# Redesigning a Minibinder for a Sutterellaceae Head-Tail Connector Protein

The target was a head-tail connector protein from Sutterellaceae.

Target sequence, possibly a single domain: MSDYKSNPLVSVKELCDYVRCEPGIDDDLLSSLALAATGQCQHYVTREELTVGGTDGGKFPAITEPQFAQIQLWIKAHVAYWYNHRESAGQKLEIQPSVKYLLDSVRTYD

Starting binder sequence: SKDEEAIQILKDAILDIRDEGEISEEQYQSLIEFIDTNKRLRRFFVRFGMIIKRSQKKGRSVKDITRTAIGYLLWQIEEANQ

Here is the predicted structure of the unmutated complex.
């Protein structure tokens, strides 16, 4: 039973500000994208707890404040990437490579 | 079920985007196959369908929502191929 059940780690308000959308119009959509990005992040770093101090029951070192900020930025960037397709379906937009590496400090090797 | 209805609504909305020429037949077939076969992401397919359904009931265009869903799905298909 490997469901991603965590709440979004970035508020809808923050997401709306980040993508510069009108508040209240796409809240449900942004919330759903935030949940999807959180689950993808958990999958990428193989951790369930993504907030400051999270250790997954002592399995990993505690997440630090800078690491949490990197997680939040990763989520915002991917939500924005998916959301921005509302203007150009079918085209593959590019995410900056630096965004791809944001999770390296959190990712567990070995 | 309500979940199956939501997924069908998503598929129908993607079909409309294909019919308008915004995605290729190949992209359309890949999207449908991914929706039909990926069990891990099923809850998000349902969520997109529910959002589309609610927007339809309000008489709003669902194209922006559907294009975002397509962007997410194509991203996931690319990730699965790596």
């Amino acid at each position: 039973m490997s469901d991603y059940k965590s709440n979004p780690l970035v508020s809808v308000k923050e997401l709306c500000d980040y993508v510069r959308c009108e508040p209240g119009i796409d809240d449900d959509l942004l919330s759903s994208l935030a949940l999807a990005a959180t689950g993808q992040c958990q999958h990428y770093v193989t951790r369930e707890e993504l907030t400051v101090g999270g250790t997954d029951g002592g399995k990993f070192p505690a997440i630090t404040e800078p690491q949490f900020a990197q997680i939040q930025l990763w989520i915002k960037a991917h939500v924005a990437y998916w959301y921005n397709h509302r203007e150009s379906a079918g085209q593959k937009l590019e995410i900056q490579p630096s965004v791809k590496y944001l999770l390296d400090s959190v990712r567990t090797y070995d | 079920s309500k979940d199956e209805e939501a997924i069908q609504i998503l598929k129908d909305a993607i079909l409309d985007i294909r019919d308008e020429g915004e995605i290729s037949e190949e992209q359309y077939q890949s999207l449908i196959e991914f929706i039909d076969t990926n069990k891990r992401l099923r809850r998000f397919f349902v969520r997109f369908g529910m959002i589309i359904k609610r927007s339809q009931k309000k008489g709003r265009s669902v194209k922006d929502i559907t294009r975002t869903a397509i962007g997410y799905l194509l991203w996931q298909i690319e990730e699965a191929n790596q």

All structures and binding outcomes described here came from computation, and none was measured.

## Candidate 1: F44K

Variant F44K behaved in the prediction as a severely compromised binder relative to the parent sequence, the best design so far. Phe44, in binder helix 3, had rested against target Leu35 and Ala36, whereas the lysine variant had no reliably placed complex. A charged side chain probably suited this nonpolar patch poorly.

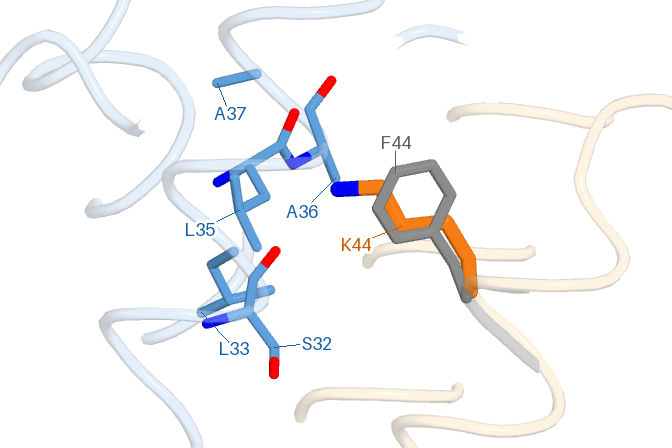
F44K overlaid on the parent pose, with the old side chain gray, the new one orange and target residues, including Leu35 and Ala36, blue. In every panel, a dashed line is a polar contact in that particular model; a bond that most other predictions lack is treated as absent in the text.

## Candidate 2: F44V

The F44V variant's engagement with the target likely faded. Valine kept the binder's contact with target Ala36 but no longer reached Leu35. Hydrophobic character alone therefore seemed insufficient, since a short, branched side chain covers less surface than a phenyl ring. Phe44 was retained.

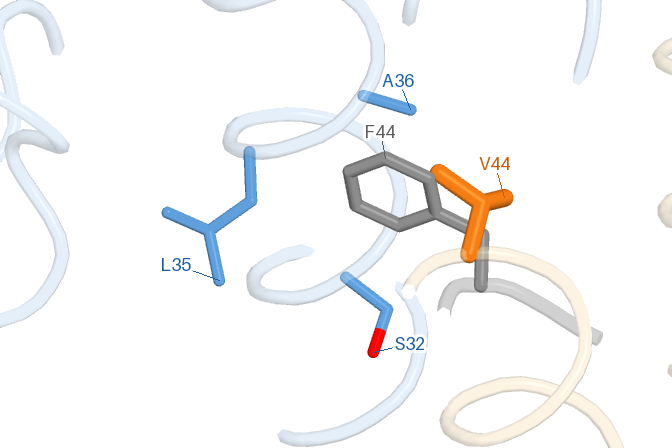
F44V beside target Ser32, Leu35 and Ala36.

## Candidate 3: I65Y

With I65Y, the binder likely ranked below the parent sequence. Ile65, in binder helix 4, had made an aliphatic contact with target Leu29, and the variant's position on the target was uncertain. The larger, more polar tyrosine may have been hard to accommodate, and it was not kept.

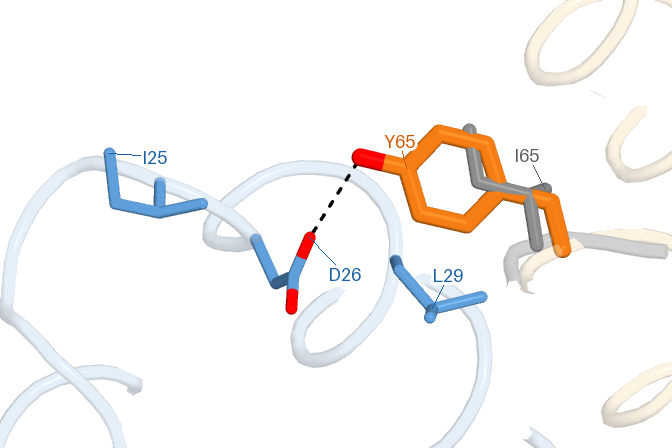
I65Y near target Ile25, Asp26 and Leu29.

## Candidate 4: L74H

When L74H was introduced, the predicted complex was weaker. Leu74, in binder helix 4, had only grazed target Gly90. Histidine formed a hydrogen bond to the backbone of target Ala89, and the backbones of binder Glu22 and target Gly90 also became hydrogen-bonded. These gains did not explain the decline, and leucine stayed.

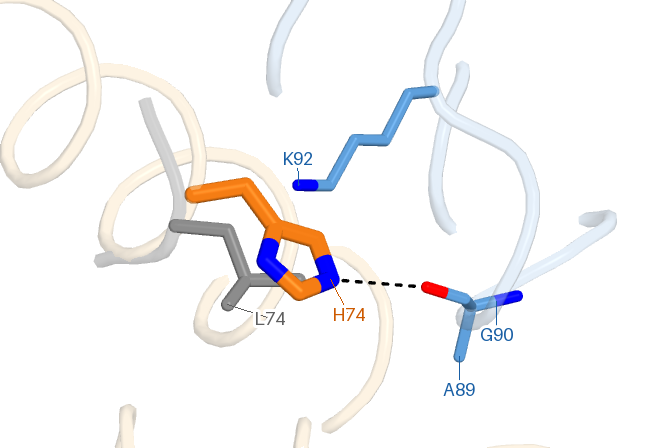
L74H with target Ala89, Gly90 and Lys92.

## Candidate 5: F48L

Variant F48L was modelled as a much poorer binder and was dropped. Phe48, in binder helix 3, had lain against target Leu29 and Leu33, but with leucine no dependable arrangement emerged. Because both side chains are nonpolar, the loss suggested that the size or flat shape of the ring mattered.

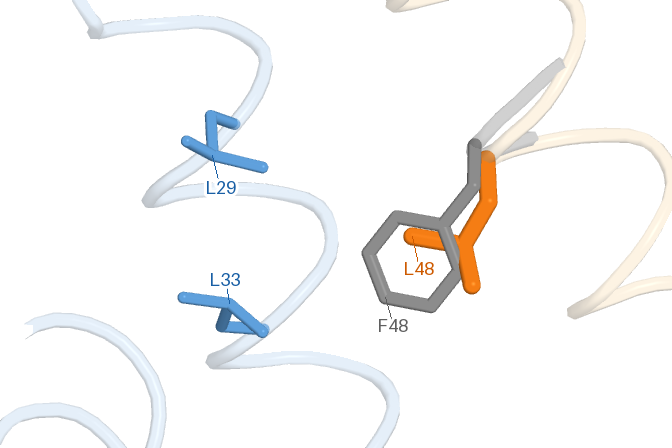
F48L superimposed on the parent pose beside target Leu29 and Leu33.

## Candidate 6: Y72D

The Y72D variant's predicted engagement fell sharply, and its placement became uncertain. Tyr72, in binder helix 4, had packed against target Ala36 and Trp82. Aspartate probably paid a high price for shedding water beside these nonpolar neighbours, and it is also a poor helix former. The parent sequence stood.

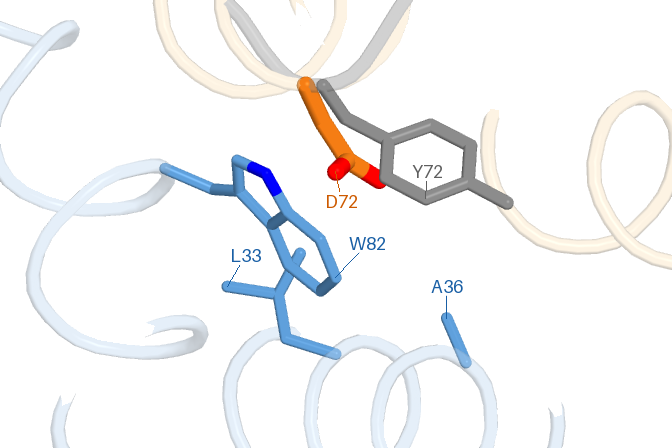
Y72D overlaid on the parent pose near target Leu33, Ala36 and Trp82.

## Candidate 7: Y72F and Q76F

With Y72F and Q76F, the binder likely ranked far below the parent sequence. In binder helix 4, the pair removed the hydroxyl of Tyr72, which had contacted target Ala36 and Trp82, and the amide of Gln76, which had hydrogen-bonded to target Gln40. No convincing complex resulted. Neither replacement could be blamed individually, and the pair was rejected.

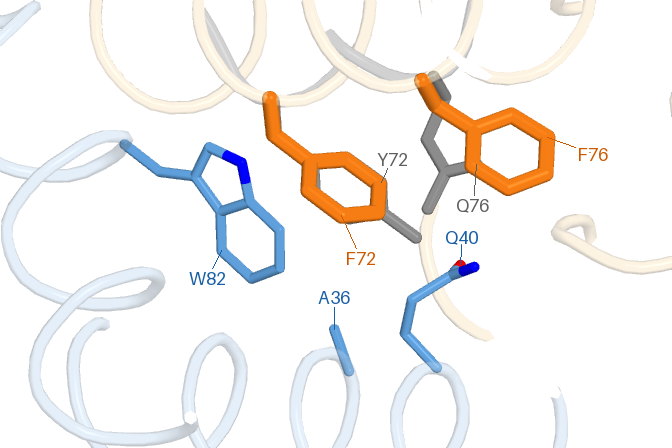
Y72F and Q76F laid onto the parent pose with target Ala36, Gln40 and Trp82.

## Candidate 8: E78H

When E78H was introduced, the computed complex was much weaker and poorly defined. Glu78, in binder helix 4, had packed against target Lys92 and formed a salt bridge with it. Histidine is mostly uncharged at neutral pH and presumably could not replace that attraction, so glutamate remained.

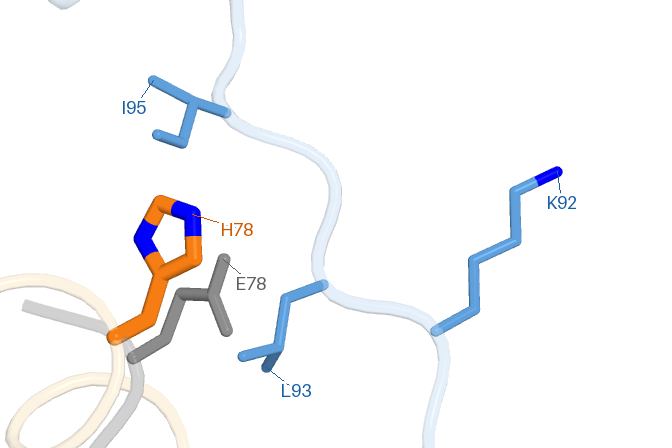
E78H beside target Lys92, Leu93 and Ile95.

## Candidate 9: D64Q

Variant D64Q behaved as an improved binder in the prediction. Asp64, in binder helix 4, had packed against target Arg86, and glutamine did the same, so the contacts did not account for the gain. Removing a negative charge near arginine might even have seemed unfavorable. One possible compensation was glutamine's greater tendency to form a helix. This variant became the parent sequence.

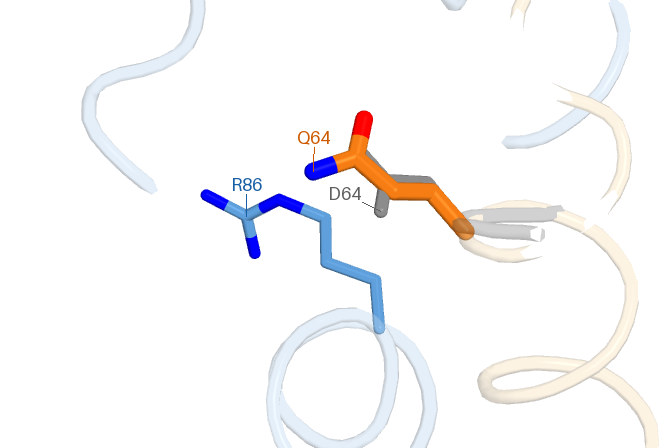
D64Q next to target Arg86.

## Candidate 10: E78F

The E78F variant's engagement likely faded markedly, and it was discarded. Binder Glu78 had retained its salt bridge to target Lys92, whereas the phenylalanine variant could not be positioned reliably. Together with E78H, this suggested that a ring, whether polar or nonpolar, was a poor substitute for the negative charge.

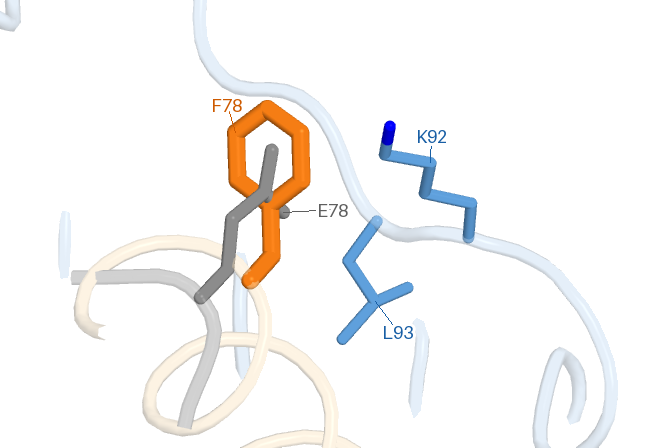
E78F near target Lys92 and Leu93.

## Candidate 11: T68I

With T68I, the binder was predicted to rank far below the parent sequence, with no well-defined docking arrangement. Thr68, in binder helix 4, had touched target Leu29, Leu33 and Tyr83 while hydrogen-bonding to the Tyr83 backbone. Isoleucine preserves threonine's branching but adds bulk and lacks the hydroxyl, and either difference could have mattered. Thr68 was kept.

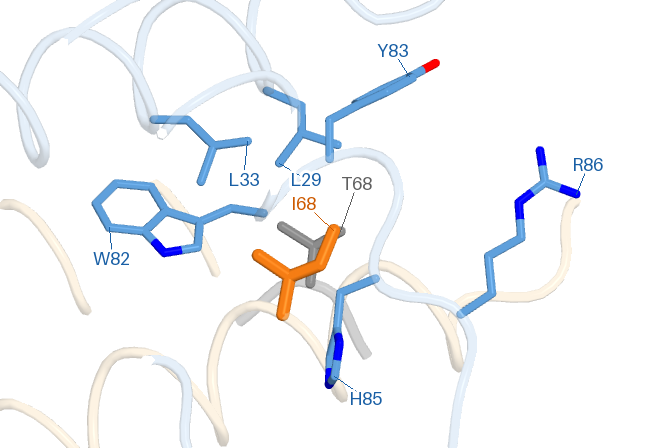
T68I among target residues including Leu29, Leu33 and Tyr83.

## Candidate 12: I65Y

When I65Y was introduced again, now alongside Gln64, the modelled complex was much weaker. Tyrosine preserved the contact with target Leu29 and added packing and a hydrogen bond with target Asp26. Binder Arg40 also reached target His43, and binder Arg67 reached target Glu87 and Ser88. However, binder Thr68 lost both its packing and its hydrogen bond with target Tyr83. The ring may have gained its contacts at the expense of more valuable ones, and Ile65 stayed.

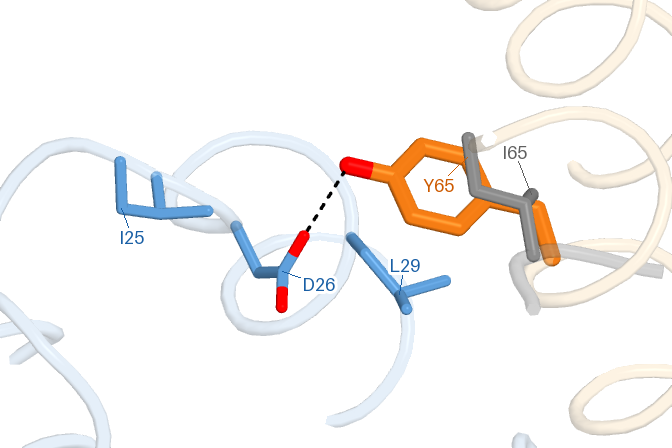
I65Y beside target Ile25, Asp26 and Leu29.

## Candidate 13: Q27Y and R54L

The variant carrying Q27Y and R54L behaved as a greatly compromised binder in the prediction and was set aside. Gln27, in binder helix 2, had hydrogen-bonded to the backbone of target Gly90, while Arg54, in binder helix 3, had formed a salt bridge with target Asp28. The variant had no trustworthy placement. Losing either polar interaction could have contributed, but the effects were not separated.

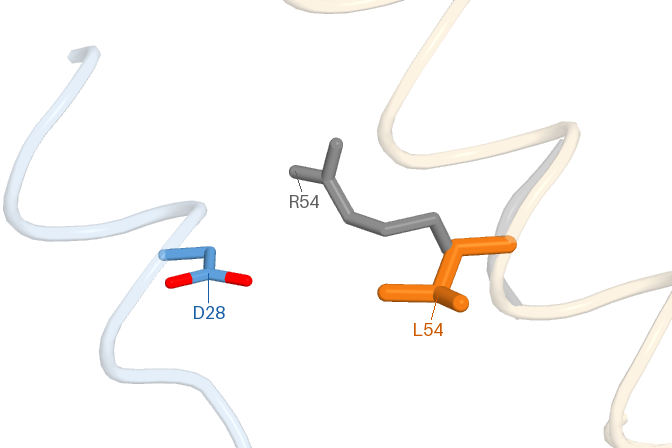
R54L overlaid on the parent pose beside target Asp28.

## Candidate 14: Y72S and W75Y

With Y72S and W75Y together, engagement with the target likely intensified. Both replacements reduced bulk on binder helix 4. Ser72 kept the contact with target Ala36 but gave up Trp82. Binder Trp75 had packed against target Gln40, His78, Tyr81 and Trp82, whereas Tyr75 lay against Gln40 and Ile95.

The binder also shifted on the target. Its Phe44 exchanged target Ala36 for Gly39, and its Phe48 exchanged target Leu29 for Ser32. Binder Arg47 reached target Leu35 and escaped the nearby positive charge of target Lys5. The smaller side chains may have allowed a better overall seating, although neither could be credited alone. Both joined Gln64 in the parent sequence.

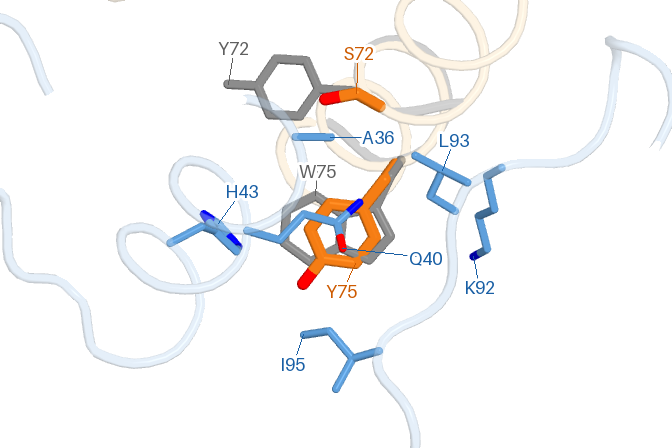
Y72S and W75Y, with the old binder laid onto the new pose, near target Ala36, Gln40, His43 and Ile95.

## Candidate 15: L74E

With L74E, the binder likely ranked far below the parent sequence. In the shifted arrangement, binder Leu74 had packed against target Gly90 and Lys92. Glutamate only brushed Lys92 and formed no salt bridge, despite the opposite charges. Binder Ile23 also lost contact with target Ala89, and binder Gln27 and Gly71 lost their hydrogen bonds to the backbones of target Gly90 and Leu93, respectively. Leucine probably helped hold this target loop against the binder, and it was retained.

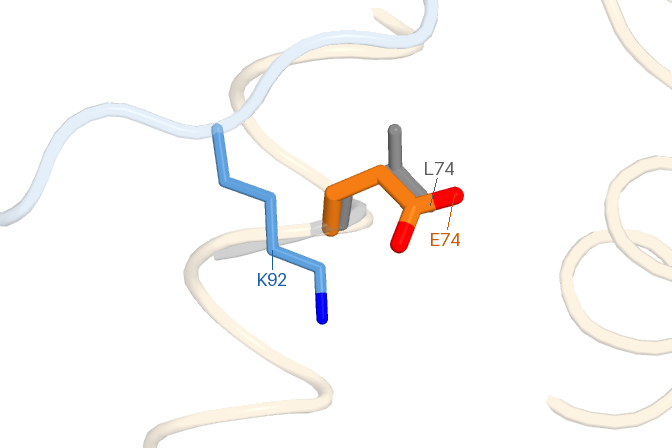
L74E beside target Lys92, with the old binder superimposed on the new pose.

## Candidate 16: F48N

When F48N was introduced, the predicted complex was far weaker and its geometry unreliable. Binder Phe48 had by now settled over target Ser32, Leu35 and Ala36, a largely nonpolar surface that a small amide would probably cover poorly. As with F48L, the result pointed to a need for the broad ring, which stayed.

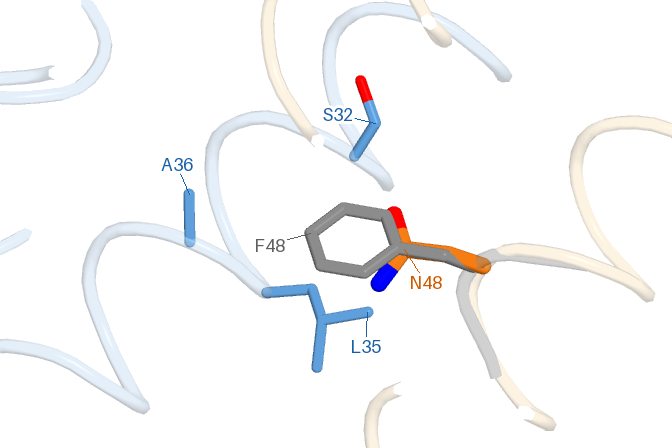
F48N laid onto the parent pose with target Ser32, Leu35 and Ala36.

## Candidate 17: Q76F

Variant Q76F was computed to be an improved binder. Since the shift, binder Gln76 had only skimmed target Gly39, Gln40 and His43, whereas phenylalanine packed against them. Binder Phe44 also regained target Ala36, and binder Ser72 formed a hydrogen bond to target Gln40. Glycine's lack of a side chain plausibly left room for the ring on the target helix.

The same replacement had accompanied Y72F in the large predicted loss of candidate 7, when Gln76 still made a hydrogen bond. Either that partner replacement or the earlier geometry could explain the difference. Phe76 was carried forward.

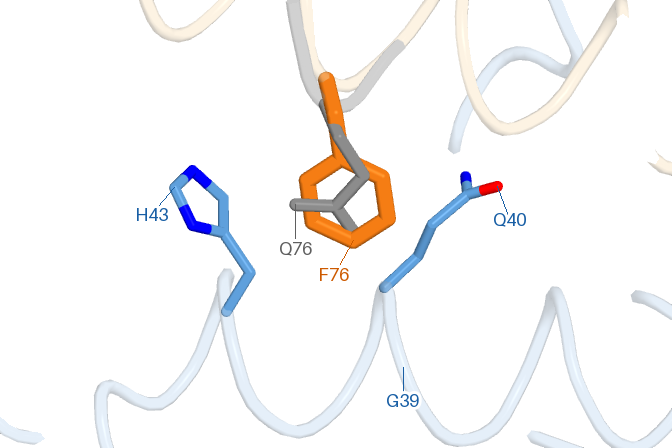
Q76F against target Gly39, Gln40 and His43.

## Candidate 18: L74H

The L74H variant's engagement likely remained steady on this parent sequence. Binder Leu74 had contacted target Gly90 and Lys92, and histidine packed against Gln91 and Lys92 instead. Binder Gln27 lost its hydrogen bond to target Gly90, and binder Arg47 its contact with target Lys5. Unlike glutamate, histidine may have preserved enough loop packing, while the contrast with candidate 4 suggested that its effect depended on the surrounding interface. With no gain, Leu74 stayed.

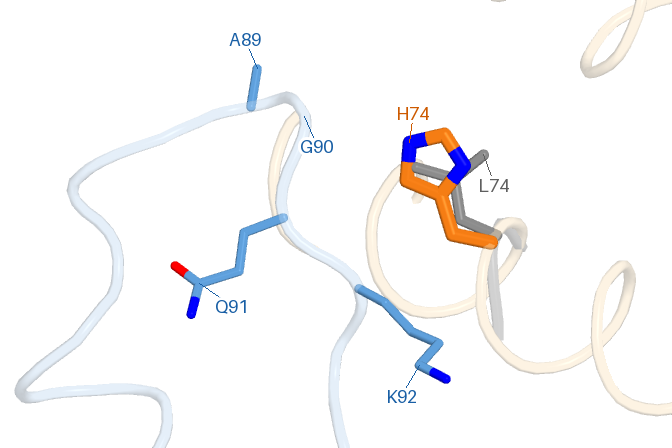
L74H alongside target Ala89, Gly90, Gln91 and Lys92.

## Candidate 19: R60Y and I65M

With R60Y and I65M, the binder likely ranked far below the parent sequence. Arg60, in a binder loop, had hydrogen-bonded to the backbone of target Gly24, whereas tyrosine rested on target Asp28. Binder Met65 kept isoleucine's contacts with target Asp28 and Ser32.

Elsewhere, binder Thr68 gained a hydrogen bond to target Ser32, and binder Tyr75 reached target Lys92. However, binder Ile51 left target Asp28, and binder Gln27 and Arg54 lost their respective hydrogen bonds to target Gly90 and Ser31. These losses may have outweighed the gains, but could not be assigned to either replacement. Neither was kept.

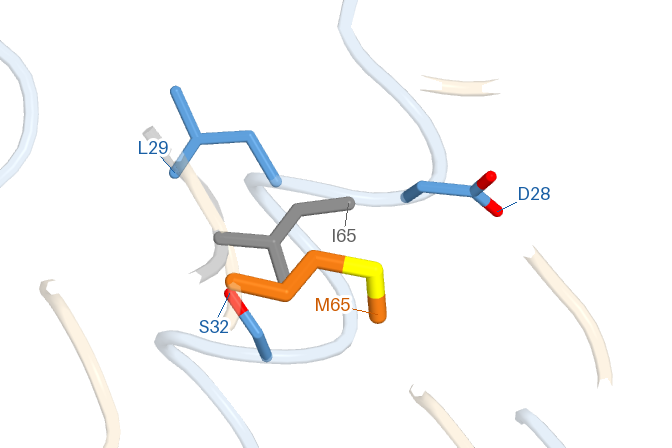
I65M near target Asp28, Leu29 and Ser32.

## The final design and the target's preferences

The best design was candidate 17, which carried D64Q, Y72S, W75Y and Q76F. It was predicted to bind far better than the starting sequence, and its interface was modelled with confidence.

Final binder sequence: SKDEEAIQILKDAILDIRDEGEISEEQYQSLIEFIDTNKRLRRFFVRFGMIIKRSQKKGRSVKQITRTAIGSLLYFIEEANQ

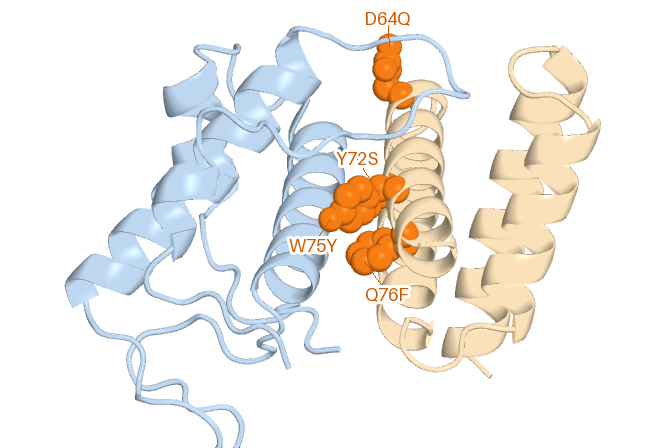
The final complex, with the target pale blue, the binder pale orange and the side chains that differ from the start as orange spheres.

The predictions favored aromatic packing from binder helices 3 and 4 along the target's helical surface from Ser32 to His43. Phenylalanine was preferred at binder positions 44 and 48 and, in the shifted arrangement, at 76. More bulk was not favored everywhere: the smaller Ser72 and Tyr75 did better as a pair, Thr68 was preferred to isoleucine, and Ile65 to tyrosine.

Around this core, the models favored a negative charge at binder position 78 facing target Lys92, and an uncharged side chain at 74, leucine or in the final setting histidine, against the same loop. The best design also paired binder Arg54 and Lys58 with target Asp28, and used binder Gln27 and Arg60 to hydrogen-bond to the target backbone, although none of these was tested alone.

The predictions argued against shrinking the binder's rings at 44 and 48, placing lysine at 44 or an acidic residue at 72 or 74, and giving up the salt bridge at 78.